Editing a nanobody against ribosomal silencing factor RsfS

The target was ribosomal silencing factor RsfS from Actinomycetota.

Target sequence: MPATEHATRLTLAAARAAADKKAEHLAAIDVSERLGLTDVFLLASGSNDRHVHAIVDAVDEAMHGAGVKRRTREGFADAHWVLVDYGDVVVHVLQNEDREFYSLERLWKDCPAVELPADLTQPDGPKEDEGGGREDAAS

Starting nanobody, numbered sequentially along the chain: QLQLVESGGGLVQAGGSMRLSCAASRNITRSVMGWHRQAPGKQRELVAKIIKSLPFYADSVKGRFTISRDNTKNTVYLQMNSLKVEDTAVYYCAADVLREGQTYWGQGTQVTVSS

Here is the predicted structure of the unmutated complex.
Amino acid sequence: MPATEHATRLTLAAARAAADKKAEHLAAIDVSERLGLTDVFLLASGSNDRHVHAIVDAVDEAMHGAGVKRRTREGFADAHWVLVDYGDVVVHVLQNEDREFYSLERLWKDCPAVELPADLTQPDGPKEDEGGGREDAAS
Amino acid sequence: QLQLVESGGGLVQAGGSMRLSCAASRNITRSVMGWHRQAPGKQRELVAKIIKSLPFYADSVKGRFTISRDNTKNTVYLQMNSLKVEDTAVYYCAADVLREGQTYWGQGTQVTVSS
């Protein structure tokens, strides 16, 4: 069964929050036909530990605002590979080096992509959404 | 160079339970561990994966099977409950060693569910 509309909506909210923090390599994978408890994996990258922390915190705030509680968070302290479980959506935030090294997309290459709006997958992110928050770039 | 050895397979009646174990020859903490199975005449299919502490299951086994891992023993388990004849297959342990970009497979253990 494809990912639900609810899971897709949550994925877009999380992706927007990550993009607002200049997350790199945003990708979403519909894992619902392969994995029974989760519909979507959202993948994002940051350039260093502070950038990864900012992305994770922004995603967590957005999901909280959407009424979804975090079930677990693993790997936040060292910030190389952070996994955050929201139930229908699991978010992976990795440093750029770790993402290439860990090859996470390869494991689900047979699963369909969840289409993200083009403004969320561009290198600079959505410019109109950055109006009041120009300090979100990684150093 | 990672070796995976499955154990615990055998014959079981439908409705019964069985626990498979997979012993890894080295640390699996940074590996995505999983179980696959291959029934006669069919392609190998994913049964379950575990990513860090989060388990994921194929729809055909959801609610009946539980994957778990003990990183201190380098071991992954598959608890199979409410077994059906359709679960008859060779079960393979798999490790995706993410740092290497390499998938390792065990030799497989036969599970036969009789009606």

Every structure and binding verdict here was computed, not measured.

1. F56P was predicted to bind more weakly than the starting design, which remained the template. In the binder's CDR2, Phe56 had rested against target Leu35 and Phe41, whereas the proline mutant could not be placed reliably. Proline both removes the aromatic ring and restricts the backbone, and either could have hurt.

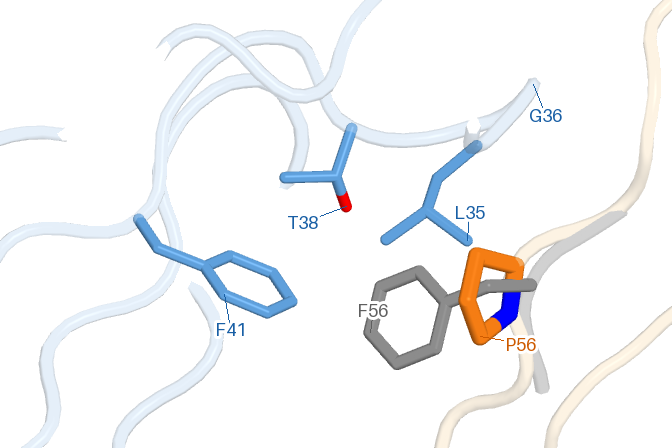
F56P overlaid on the template's pose, with the old side chain gray, the new one orange and target Leu35, Gly36, Thr38 and Phe41 blue. The close-ups each come from a single predicted structure, whose polar contacts are dashed; a bond that most other predictions lack is treated as absent in the text.

2. T29S+Q102L was predicted to be neutral and was not kept. Neither binder position, 29 in CDR1 or 102 in CDR3, touched the target consistently before or after, which probably explains the indifference.

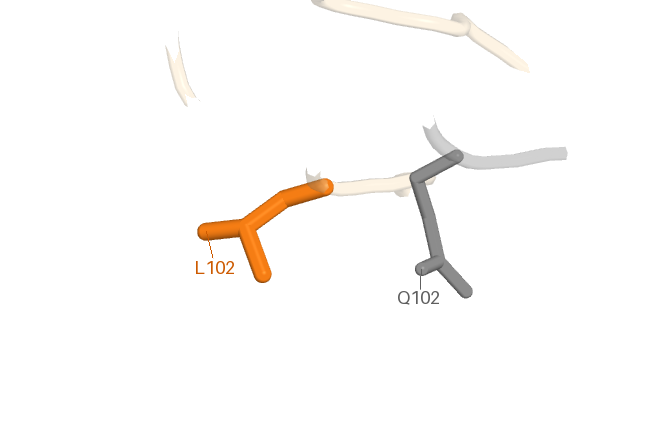
Q102L, with no target residue near enough to draw.

3. R30N was disfavored by the calculation and dropped. Arg30 in CDR1 had hydrogen-bonded to target Tyr102. Asparagine can also form hydrogen bonds but may have been too short here, though the mutant gave no dependable pose in which to check.

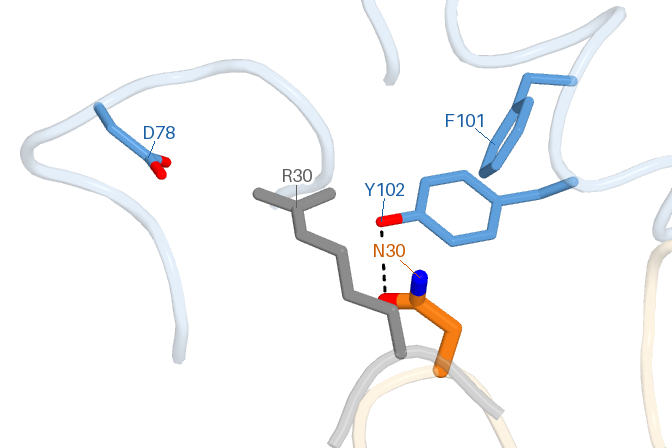
R30N beside target Asp78, Phe101 and Tyr102.

4. L54W+G101S was less likely to bind, by the model, so the template stayed. Leu54 in CDR2 had sat against target Leu83, Asp85 and Val90, while Gly101 in CDR3 only grazed target Arg106. The mutant's placement was uncertain. Tryptophan may have been too bulky against the target's strands, but its effect could not be separated from the serine's.

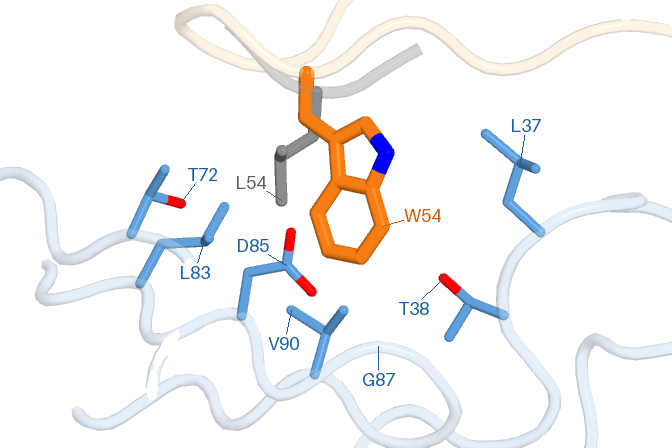
L54W with nearby target residues including Thr72, Leu83, Asp85 and Val90.

5. F56T+D96P was predicted to be deleterious and was discarded. Binder Phe56 had contacted target Leu35 and Phe41, and Asp96 in CDR3 had touched target Leu107. No convincing complex emerged. Threonine offers much less hydrophobic surface, and proline could have distorted CDR3, so both edits were suspects.

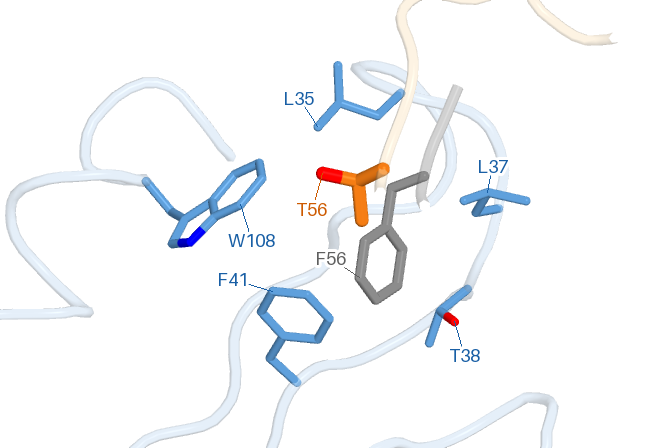
F56T near target Leu35, Leu37, Thr38, Phe41 and Trp108.

6. V32Y+R99L weakened predicted binding, leaving the template unchanged. Val32 in CDR1 had met target Leu107, and Arg99 in CDR3 had lain against target Phe101. With the mutant's pose unresolved, crowding by tyrosine and loss of arginine's reach or charge were both plausible causes.

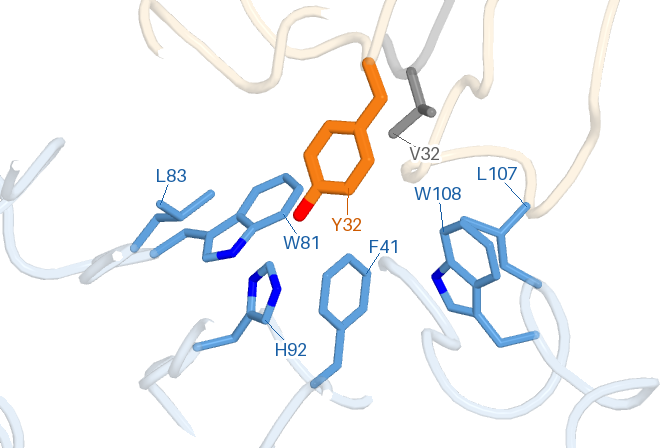
V32Y among target residues including Trp81, His92, Leu107 and Trp108.

7. L98Y was disfavored by the calculation and set aside. Leu98 in CDR3 had nestled against target Tyr102 and Leu107, and the model found no trustworthy arrangement for the mutant. The larger, more rigid side chain may have fitted poorly in this template.

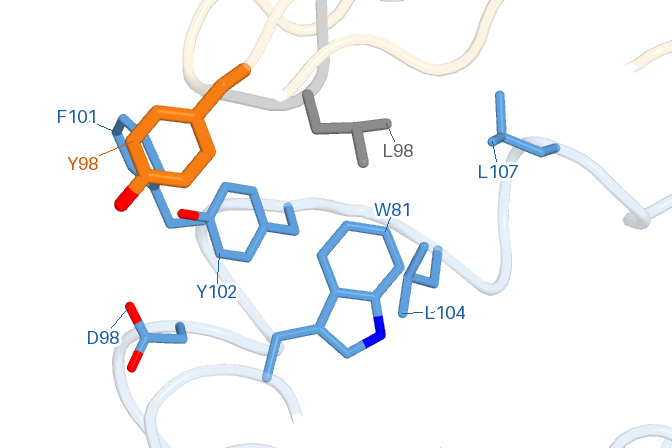
L98Y overlaid on the template's pose, near target Trp81, Asp98, Phe101, Tyr102, Leu104 and Leu107.

8. L54V+G101Q was predicted to bind much more tightly and became the template. Binder Val54 kept target Leu83 and exchanged Asp85 and Val90 for Glu74. Binder Gln101 lay against target Ser103 and Arg106, where glycine had hardly made contact. Elsewhere, binder Phe56 gained target Val90, and framework Asp59 gained target Gly36. The smaller valine may have let CDR2 settle better while glutamine extended CDR3's reach, but neither edit was tested alone.

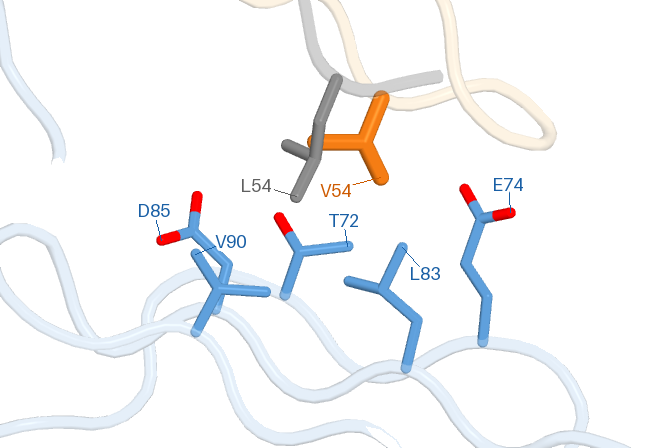
L54V facing target Thr72, Glu74, Leu83, Asp85 and Val90.

9. K49M was predicted to be beneficial and was carried forward. This CDR2 position contacted target Trp108 with either side chain. Methionine is flexible like lysine but uncharged, so it probably lay against the indole ring at a lower desolvation cost. The improvement came even though binder Leu98 lost contact with target Leu107.

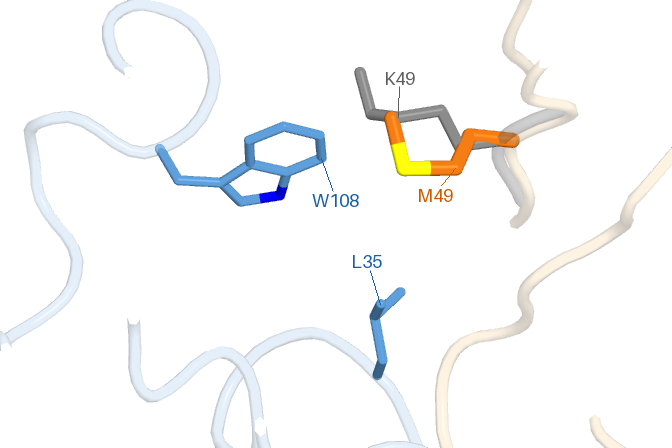
K49M next to target Leu35 and Trp108.

10. S53H left predicted binding about the same and was not adopted. Ser53 in CDR2 had hydrogen-bonded to target Glu74 through both backbone and side chain. Histidine kept only the backbone bond, suggesting that the hydroxyl was dispensable in this template.

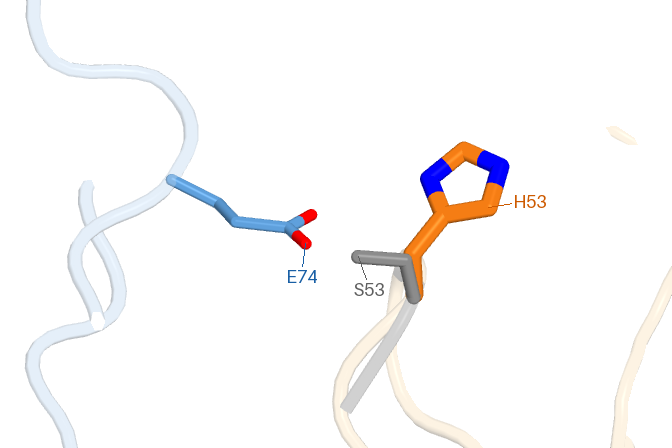
S53H beside target Glu74.

11. K52M+L98Y was more likely to bind, by the model, and both edits entered the template. In CDR2, Met52 kept lysine's contacts with target Glu74, Trp81 and Leu83, apart from a hydrogen bond to the Trp81 backbone. Binder Leu98 had touched target Trp81, Tyr102 and Leu104; tyrosine instead hydrogen-bonded to target Asp98 and leaned on Phe101 and Tyr102. Binder Val32 and Phe56 gained target Trp81 and Leu83, respectively, and binder Arg30 now bonded to target Tyr102 through its own backbone. Binder Ile51 lost target Phe41, and binder Gln101 lost a hydrogen bond to the backbone of target Phe101. Since L98Y alone had been disfavored, either the changed surroundings suited tyrosine better or methionine on a largely hydrophobic patch outweighed its cost.

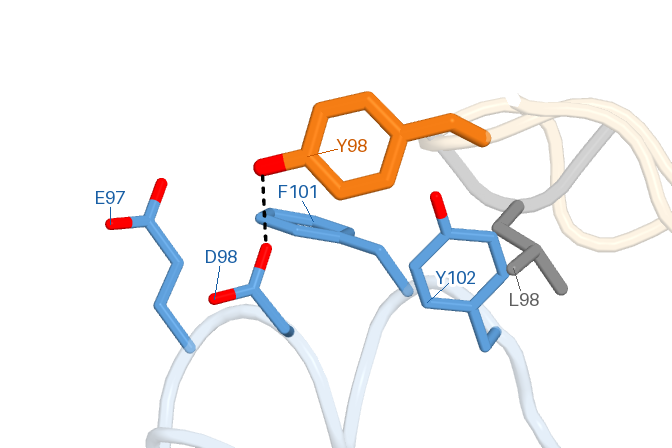
L98Y, with the old binder overlaid on the new pose, near target Glu97, Asp98, Phe101 and Tyr102.

12. S53A+F56T was predicted to be strongly deleterious and was rejected. Binder Ser53 had hydrogen-bonded to target Glu74, and binder Phe56 by now spanned target Leu35, Phe41, Leu83 and Val90. The mutant had no reliable binding geometry. Losing the ring seemed the likelier cause, given the earlier F56P and S53H results, although alanine may have contributed.

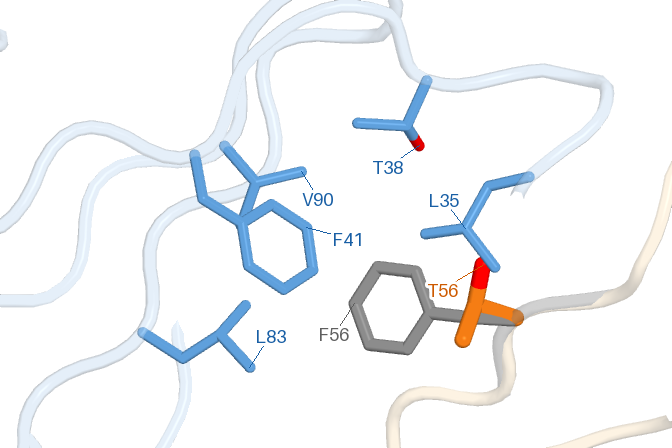
F56T overlaid on the template's pose, near target Leu35, Thr38, Phe41, Leu83 and Val90.

13. V54L+Q101G, which reversed mutant 8, was predicted to bind much more weakly and was not kept. Binder Leu54 touched target Glu74 and Leu83 just as valine had. Binder Gln101's hydrogen bond to the backbone of target Glu100 gave way to one between the glycine backbone and target Arg106, and binder Tyr98 lost target Phe101. The contact changes pointed toward CDR3, but the two edits were again confounded.

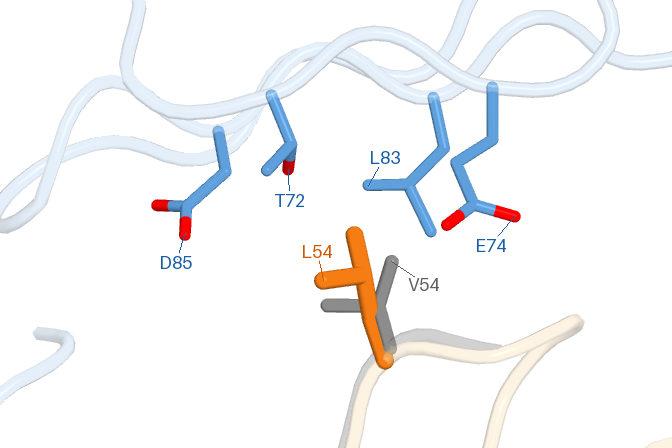
V54L facing target Thr72, Glu74, Leu83 and Asp85.

14. I51Y+V54I was heavily disfavored by the calculation, and the template stood. In CDR2, Tyr51 kept target Trp81 but lost Leu83, while Ile54 kept target Leu83 but lost Glu74. Binder Phe56 also lost target Leu83, and a new salt bridge from binder Arg30 to target Asp78 did not compensate. The added bulk may have shifted CDR2 on the target's strands.

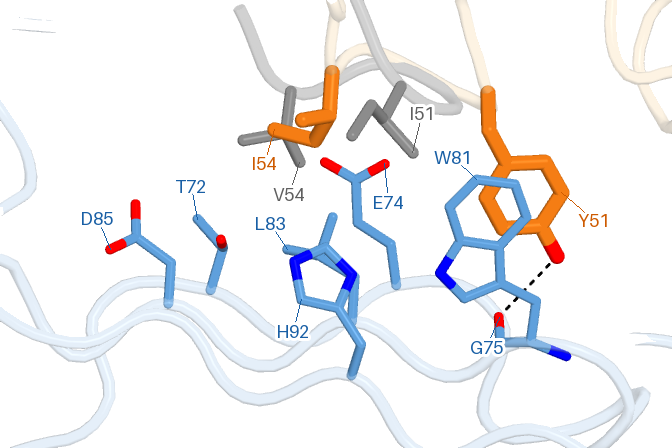
I51Y+V54I among target residues including Glu74, Trp81, Leu83 and His92.

15. V54A was less likely to bind, by the model, and valine was retained. Binder Ala54 still touched target Leu83 but no longer reached Glu74. This single edit suggested that valine's branched side chain supplied useful packing that a methyl group could not.

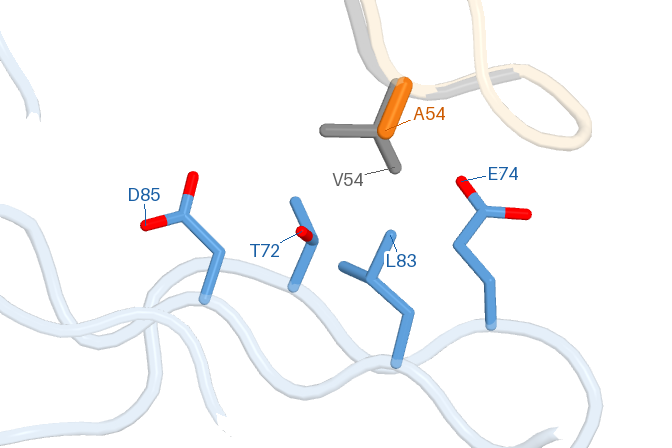
V54A near target Thr72, Glu74, Leu83 and Asp85.

The best design was mutant 11, carrying K49M+K52M+L54V+L98Y+G101Q. It was predicted to bind much more tightly than the starting nanobody, with a confidently modelled interface.

Final sequence: QLQLVESGGGLVQAGGSMRLSCAASRNITRSVMGWHRQAPGKQRELVAMIIMSVPFYADSVKGRFTISRDNTKNTVYLQMNSLKVEDTAVYYCAADVYREQQTYWGQGTQVTVSS

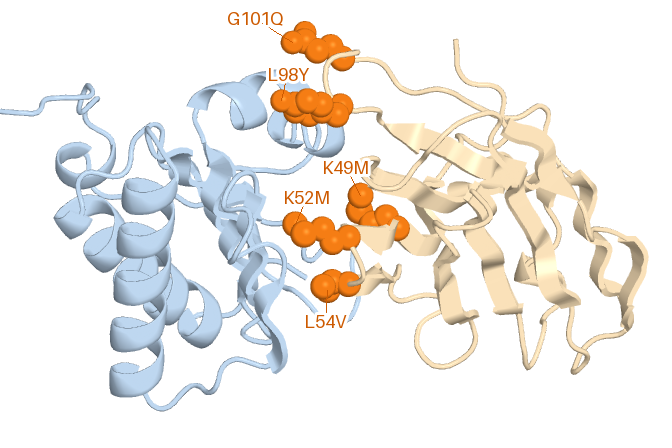
The final complex, with the target pale blue, the binder pale orange and side chains that differ from the start as orange spheres.

For this target, the predictions favored a largely hydrophobic CDR2. Binder Phe56 supplied an aromatic ring for target Leu35, Phe41, Leu83 and Val90, while binder Ile51 and Met52 covered target Trp81 and Leu83. Methionine was preferred to lysine at binder position 49, against target Trp108. At binder position 54, valine beat alanine, and larger residues fared worse, though only in paired edits.

Polar contacts surrounded that core. In CDR3, Asp96 and Arg99 formed salt bridges with target Arg106 and Glu97, and Tyr98 and Gln101 hydrogen-bonded to target Asp98 and the Glu100 backbone, respectively. Binder Arg30 bonded to target Tyr102, and binder Ser53 to target Glu74. The predictions favored keeping binder Val54 with Gln101, and supported Tyr98 only alongside Met52 in the later template. They argued against replacing Phe56 with proline or threonine, shortening Arg30 to asparagine and, on the evidence of paired edits, putting large aromatics at binder positions 32, 51 or 54.